# Lessons from a computed binder for an SprA-related family protein

The target is an SprA-related family protein from Denitratisoma sp. DHT3, and the binder is a 64-residue miniprotein.

Target sequence: MTRDQLASTLPQGQGSGKQSPTAKELSPEQQRQVRELQQIDRAVRAHEQAHITAGRGVVTSGANFSYAYGPDGKQYAVGGEVSIDTSAERKPEANIDKGRRIQVAALAPADPSPQDHRVAAIGAGLEEQGYLDLERQRLVAMDQGDPPAQPPSAATTAVQSGQDDRQRQVARAYEAAPTESGGGFSRFA

Starting binder, the first baseline: QSSEHLTPKVREELAKFPPEEREVMERLMEENSFPLEMYDLDNEEDAKRMVEVLHMYYLSLLKQ

In silico complex, binder last:
């Protein structure tokens, strides 16, 4: 009496359960892994959301996530990124403003990544370029021999006042008396 | 270069994996999207937990 069928009968407990009915329950270690993945998922999503929330006008994508499978078969975000527009603008003032917005967006998370710091540095570069371009424009205007303007004495030309006027006065920083009343700059040599 | 994240404790944990997996896992650590800042990588338990999650991420990429 060969008991191949008896052997099949005895191991039927193993053969009848392709996946043990108890496989639905996670081991204590697997439960710990799931809890950690859930914590990571929340942190990653909050990190990218901080970029999006702070980055209106320069953020060009929603969050793109990288996923890992947990022991429960679910996917958890374990990495993410958000696209930020770091391209230069034509007007120097726009580059200053955009560079500041990029810096705020990149550094918005509580613990910015190394990439976030690199993006913030690009924004700082745009801001710096904007200030340099404003200075270049002012110097070029002097060299082109514009008629010797009276300095737009703050009183004469801009009798405005108020917040905007004060900001514009600061921005023109002051060339209310362009030093060249004179011909040196007018001879754009 | 995220070599400052390859602390001795992290190196011990990575050494448990075959060299080919270890090399890929180290590159994944260098991706700025993986949240290394959630861990104190000089702490043994944090290094273990980080490397465990990193390995799950690696395995998930193999399924793609």
């Amino acid at each position: 009496m060969t008991r191949d069928q008896l052997a099949s009968t005895l191991p039927q407990g193993q053969g009848s359960g392709k996946q043990s009915p108890t496989a639905k329950e996670l081991s204590p270690e697997q439960q710990r892994q799931v809890r950690e993945l859930q914590q990571i998922d929340r942190a990653v999503r909050a990190h990218e959301q901080a970029h999006i929330t702070a980055g209106r006008g320069v953020v060009t994508s929603g969050a793109n996530f990288s996923y890992a499978y947990g022991p429960d078969g679910k996917q958890y975000a374990v990495g993410g990124e958000v696209s930020i527009d770091t391209s230069a603008e034509r007007k120097p003032e726009a580059n200053i403003d955009k560079g500041r917005r990029i810096q705020v967006a990149a550094l918005a998370p509580a613990d910015p990544s190394p990439q976030d710091h690199r993006v913030a540095a690009i924004g700082a570069g745009l801001e710096e370029q904007g200030y340099l371009d404003l200075e270049r424009q002012r110097l070029v205007a002097m060299d082109q021999g514009d008629p010797p303007a009276q300095p737009p004495s703050a009183a004469t030309t801009a009798v405005q006042s108020g917040q905007d006027d004060r900001q514009r006065q600061v921005a023109r920083a002051y060339e209310a008396a362009p030093t060249e009343s004179g011909g040196g700059f007018s001879r754009f040599a | 270069q995220s070599s400052e994240h390859l602390t001795p404790k992290v190196r011990e944990e990575l050494a448990k994996f075959p060299p080919e997996e270890r090399e890929v896992m180290e590159r994944l650590m260098e991706e700025n999207s993986f949240p290394l800042e959630m861990y104190d990588l000089d702490n043994e338990e944090d290094a273990k937990r980080m490397v465990e999650v990193l390995h799950m991420y690696y395995l998930s990429l193999l399924k793609q």

All structures and binding verdicts here are computed, the verdicts resting on how a structure predictor rates the interface; none was measured in a lab.

## Y57F

What happens when Tyr57, on the binder's third helix, becomes phenylalanine, keeping the ring but losing the hydroxyl?

The edit is predicted to be neutral, and the baseline stays as it is. Tyr57 hydrogen-bonds to the target's Ser66 and packs against Ser66 and Val78. Phe57 loses that hydrogen bond but still packs against both residues, and also reaches the target's Tyr67. Perhaps the retained aromatic packing makes up for the lost polar contact.

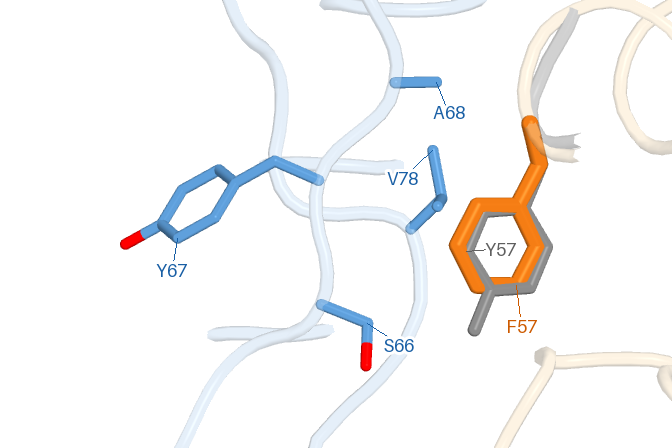
Close-up of Y57F, with the old side chain in gray, the new one in orange and the target's Ser66, Tyr67, Ala68 and Val78 in blue. Here and below, any dashes link polar atoms that lie close in one sampled model; the text counts only contacts that most of the models share.

## K63R

Lys63 sits near the end of the same helix. Does it matter if arginine takes its place?

Hardly: the variant scores level with the baseline, which is kept. Lys63 packs against the target's Tyr69, and so does Arg63. Both side chains are long and positively charged, which probably explains the similar result. The modelled pose shifts a little, and the binder's Asn32 loses its packing on the target's Gln115, with no visible cost.

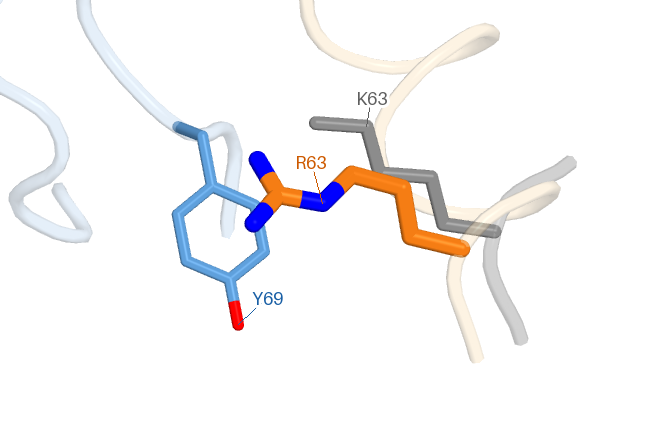
Close-up of K63R beside the target's Tyr69.

## R49W and M56K

Now two edits on the third helix at once: Arg49 becomes tryptophan and Met56 becomes lysine. Can the helix take a bulky ring at one site and a charge at the other?

This variant ranks far lower, so neither edit is carried forward. In the baseline, Arg49 forms a salt bridge with the target's Glu36, while Met56 packs on the target's Leu37. Tryptophan cannot form that salt bridge, and lysine brings a charge to a nonpolar contact; either could hurt. The model gives no trustworthy placement for the variant, however, so its contacts cannot explain the drop or divide the blame.

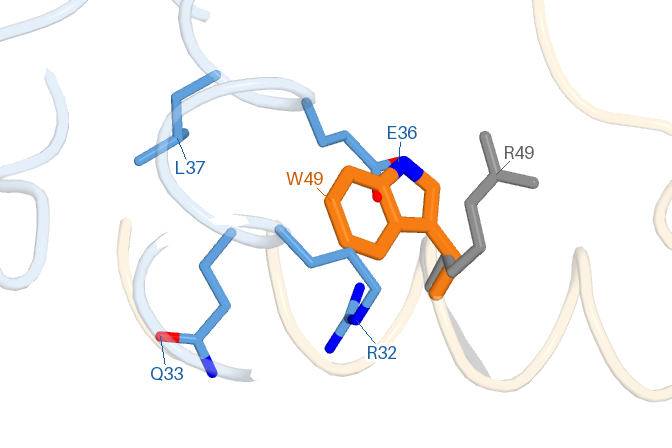
Close-up of R49W, the variant laid onto the earlier design's pose, with the target's Arg32, Gln33, Glu36 and Leu37.

## P35H

Pro35 lies in the loop between the second and third helices. Would histidine, larger and aromatic, do better or worse there?

It scores above the baseline, and His35 is carried forward. Pro35 packs only on the target's Val44, whereas His35 packs on Ile40, Val44 and His47, and its backbone hydrogen-bonds with that of the target's Val78. Nearby, the binder's Phe34 gains packing on Val78, although Ser33 loses its packing on Gly79 and Gly80. The likely benefit is the broader contact made by a larger side chain.

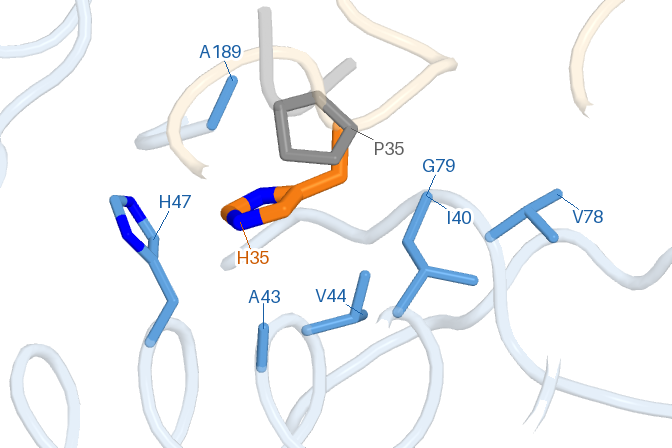
Close-up of P35H with the target's Ile40, Ala43, Val44, His47, Val78, Gly79 and Ala189.

## L28F and N32T

With His35 in place, take Leu28, at the end of the second helix, to phenylalanine, and Asn32, in the following loop, to threonine. Does the pair help?

The pair is predicted to be neutral, and the baseline is unchanged. Leu28 has no steady contact with the target, but Phe28 packs on Ser66, Val78 and Gly79. Asn32 hydrogen-bonds to and packs on the target's Gln115; Thr32 gives that up and packs on Gly79 instead. The pose also shifts, and His35 loses its backbone hydrogen bond with Val78. Gains and losses may roughly cancel.

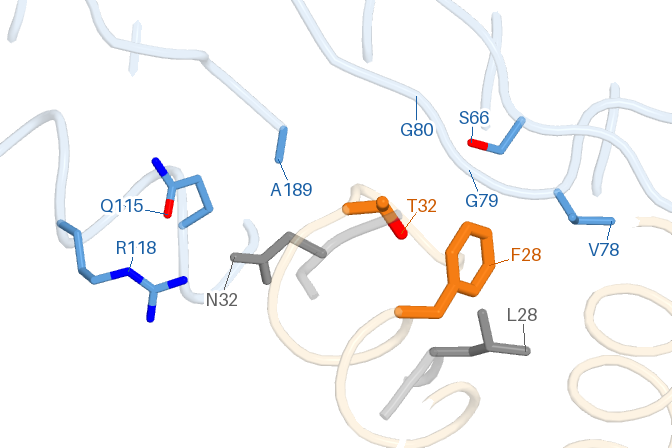
Close-up of L28F and N32T with the target's Ser66, Val78, Gly79, Gly80, Gln115, Arg118 and Ala189.

## L28F and H35P

Suppose Phe28 comes in again, this time with Asn32 left alone and His35 turned back to proline. Is that a step forward or back?

The combination ranks higher than the baseline, and both edits are kept. Phe28 again packs on the target's Ser66, Val78 and Gly79. Pro35 now packs on Ile40 and Ala43, giving up His35's contacts with Val44 and His47 and its backbone hydrogen bond with Val78. As the pose shifts, the binder's Asn32 packs on Gly79 and its side chain hydrogen-bonds to the backbone of Gly80. The new contacts around Phe28 plausibly outweigh what His35 loses, but the two edits came together, so neither can claim the gain.

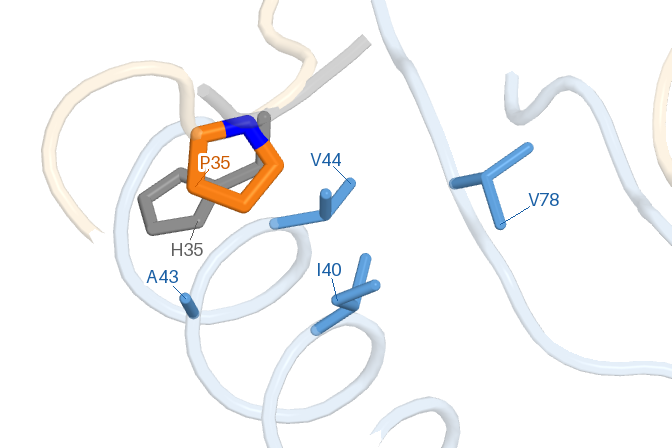
Close-up of H35P, the old binder laid onto the new pose, with the target's Ile40, Ala43, Val44 and Val78.

## Y39R and M56W

What if the loop residue Tyr39 becomes arginine while Met56, on the third helix, becomes tryptophan?

The result is computed to be strongly unfavorable, and the baseline stands. Tyr39 hydrogen-bonds to and packs on the target's Glu36; Arg39 leaves it and packs on Asp111. Met56 makes only light contact, while Trp56 packs on Gln33, Tyr69, Gly70 and Pro71. More contact at position 56 therefore does not rescue the variant. Losing Tyr39's contacts may be part of the problem, but the paired edits leave that open.

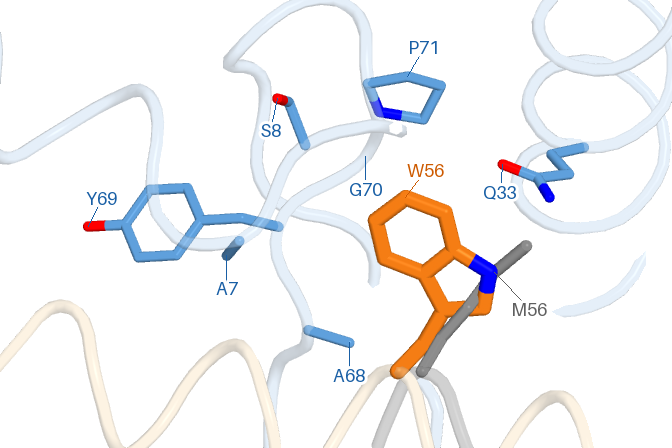
Close-up of M56W with the target's Ala7, Ser8, Gln33, Ala68, Tyr69, Gly70 and Pro71.

## P35K

Position 35 has now held both proline and histidine. How does it take lysine, long and positively charged?

Very badly: the variant scores far below the baseline, which keeps Pro35. Pro35 packs on the target's Ile40 and Ala43, and Lys35 holds on to Ala43 alone. The binder's Ser33 also loses its hydrogen bond to the backbone of Gly80. A charged side chain is probably a poor match for this largely nonpolar patch.

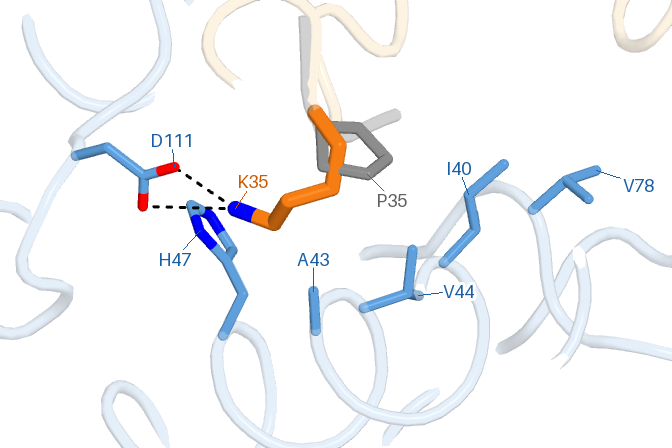
Close-up of P35K with the target's Ile40, Ala43, Val44, His47, Val78 and Asp111.

## S33L and Y57W

Next, Ser33 in the loop becomes leucine and Tyr57 on the third helix becomes tryptophan. Does extra nonpolar bulk at both sites pay?

The pair is predicted to be deleterious, and neither edit is kept. Ser33 packs on the target's His47, hydrogen-bonds to Glu48 and hydrogen-bonds to the backbone of Gly80. Leu33 has only a backbone-to-backbone hydrogen bond with Gly80 and packing on Glu81. Trp57 still packs on Val78 but loses Ser66. Leucine's side chain cannot hydrogen-bond, which may account for some of the decline, though Trp57 could contribute too.

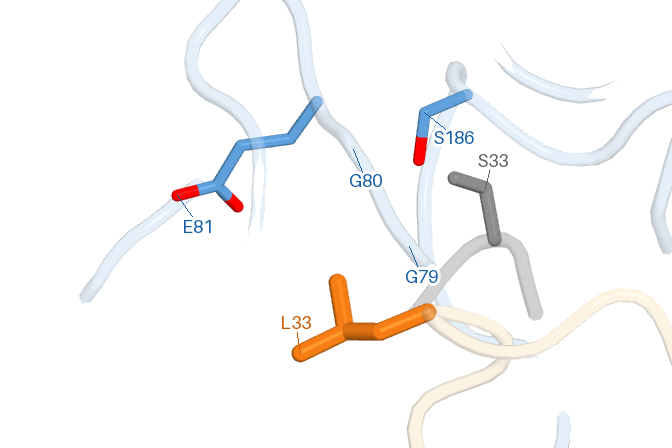
Close-up of S33L, the old binder laid onto the new pose, with the target's Gly79, Gly80, Glu81 and Ser186.

## K63Q

Arginine kept the positive charge at position 63. What if glutamine removes it?

The variant ranks level with the baseline, so Lys63 remains. Lys63 packs on the target's Tyr69, and Gln63 does the same. The charge itself seems to matter little here, as long as the side chain can still lie against the tyrosine.

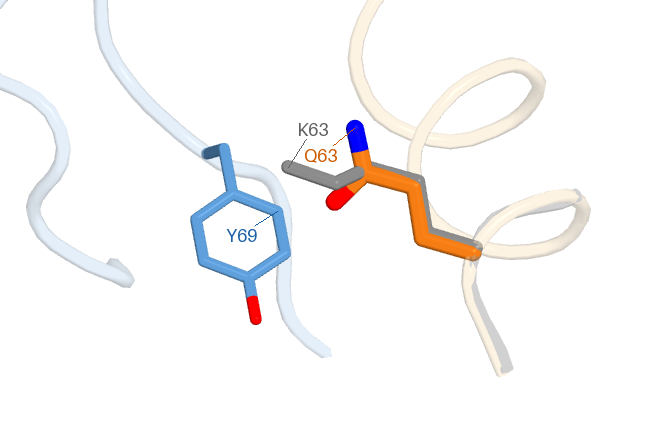
Close-up of K63Q, the old binder laid onto the new pose, with the target's Tyr69.

## M56L

Met56 has so far changed only alongside other residues. What does leucine do there by itself?

It is predicted to be neutral, and methionine stays. Both side chains touch the target's Gln33, Leu37, Ala68 and Tyr69 only lightly. Since leucine is also nonpolar and of similar size, the swap probably leaves the surface much as it was.

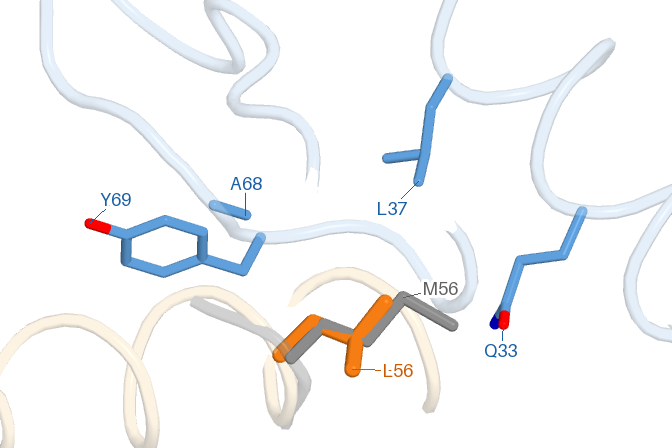
Close-up of M56L with the target's Gln33, Leu37, Ala68 and Tyr69.

## E31N

Glu31 sits at the end of the second helix. Does it matter if asparagine replaces its negative charge with a neutral, polar group?

No clear change appears, and the baseline is retained. Glu31 hydrogen-bonds to the target's Arg187 through its backbone. Asn31 loses that bond and forms one to Arg118 instead. One polar contact replaces another, a plausible reason for the even result.

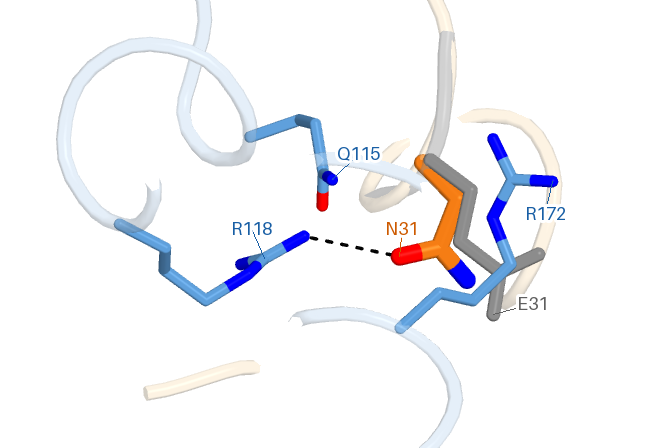
Close-up of E31N, the old binder laid onto the new pose, with the target's Gln115, Arg118 and Arg172.

## E30D and N32T

Two edits close together: Glu30 becomes aspartate, shorter but still acidic, and Asn32 becomes threonine. Is this trade worthwhile?

It is computed to be favorable, and both edits join the baseline. Glu30 only grazes the target's Pro114 and Gln115, while Asp30 forms a salt bridge with Arg118 and a backbone hydrogen bond to the same residue. Thr32 keeps the packing on Gly79 but loses Asn32's side-chain hydrogen bond to the backbone of Gly80. The binder's Ser33 gains a backbone-to-backbone hydrogen bond with Gly80. The new pairing of opposite charges likely helps, though Thr32's share is not isolated.

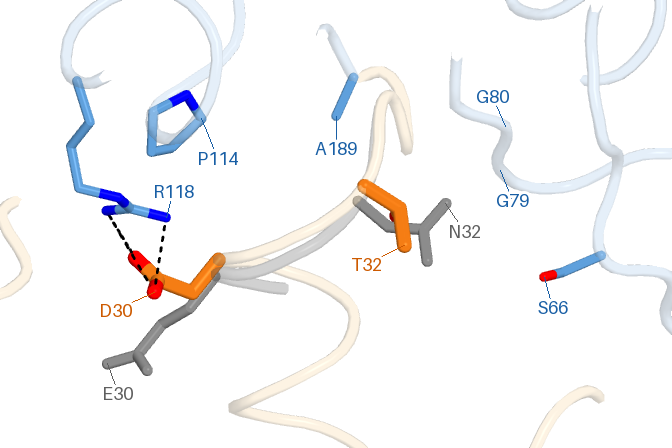
Close-up of E30D and N32T with the target's Ser66, Gly79, Gly80, Pro114, Arg118 and Ala189.

## L36M and M56G

How much do two nonpolar side chains matter if Leu36, in the loop, becomes methionine and Met56 shrinks to glycine?

Little, it seems: the variant scores about even with the baseline, which is kept. Leu36 and Met36 both pack on the target's Pro114. Met56 packs on Leu37, whereas Gly56 has only slight contact with Ala68. Position 56 may add little to the predicted binding, although a small effect from Met36 could be hiding a loss.

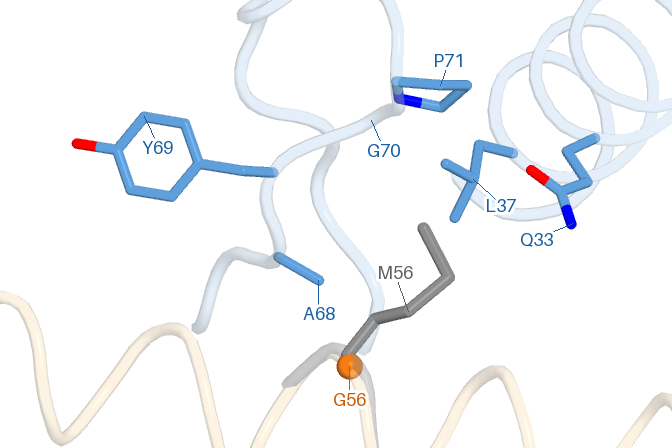
Close-up of M56G with the target's Gln33, Leu37, Ala68, Tyr69, Gly70 and Pro71.

## S33H

Finally for the loop, can histidine stand in for Ser33 when nothing else changes?

The variant ranks lower, and serine stays. Ser33 packs on the target's His47 and Ala189, hydrogen-bonds to Glu48, and bonds to Gly80 through both its backbone and its side chain. His33 keeps the packing and the backbone bond, and gains a hydrogen bond to His47, but loses those to Glu48 and from its side chain to Gly80. The bulkier ring apparently does not replace serine's small polar group.

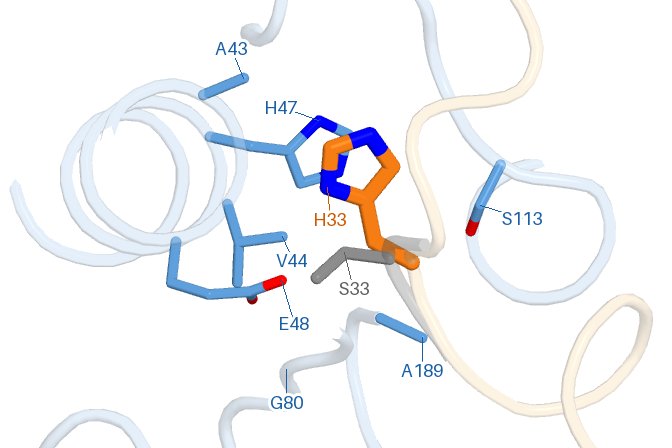
Close-up of S33H with the target's Ala43, Val44, His47, Glu48, Gly80, Ser113 and Ala189.

## The final design

The last baseline is the best design overall, and it is predicted to rank far above the start. It differs by three edits, L28F, E30D and N32T; position 35 passed through histidine and returned to proline.

Final binder: QSSEHLTPKVREELAKFPPEEREVMERFMDETSFPLEMYDLDNEEDAKRMVEVLHMYYLSLLKQ

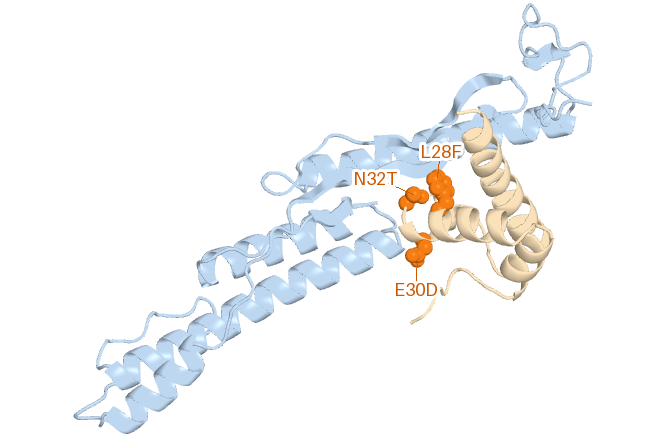
The whole final complex, with the target in pale blue, the binder in pale orange and the side chains that differ from the start as orange spheres.

## What this target wants from a binder

The predictions favor a small, polar serine at position 33, within reach of the target's Glu48 and Gly80. Histidine alone ranks lower there, and leucine does so in a pair.

Position 35 faces a mostly nonpolar patch around Ile40, Ala43 and Val44. Proline serves in the final design, and histidine beat it in the original setting, so the best choice seems to depend on the neighbors. Lysine is the one to avoid.

An aromatic residue at position 28 can cover Ser66, Val78 and Gly79. Phe28 was neutral in one pair and part of a gain in another, so its own value remains uncertain. Aspartate at position 30 offers a charge partner for Arg118, and threonine at 32 packs on Gly79; their gain is shared.

On the third helix, an aromatic residue at 57 suits Ser66 and Val78, with or without tyrosine's hydroxyl. Position 63 accepts lysine, arginine or glutamine against Tyr69. Position 56 is tolerant of leucine, and apparently of glycine, but lysine and tryptophan appeared there only in pairs that fell far behind.

Those same pairs replaced Arg49 and Tyr39, which both contact Glu36. Keeping them is the cautious choice, though neither was tested alone.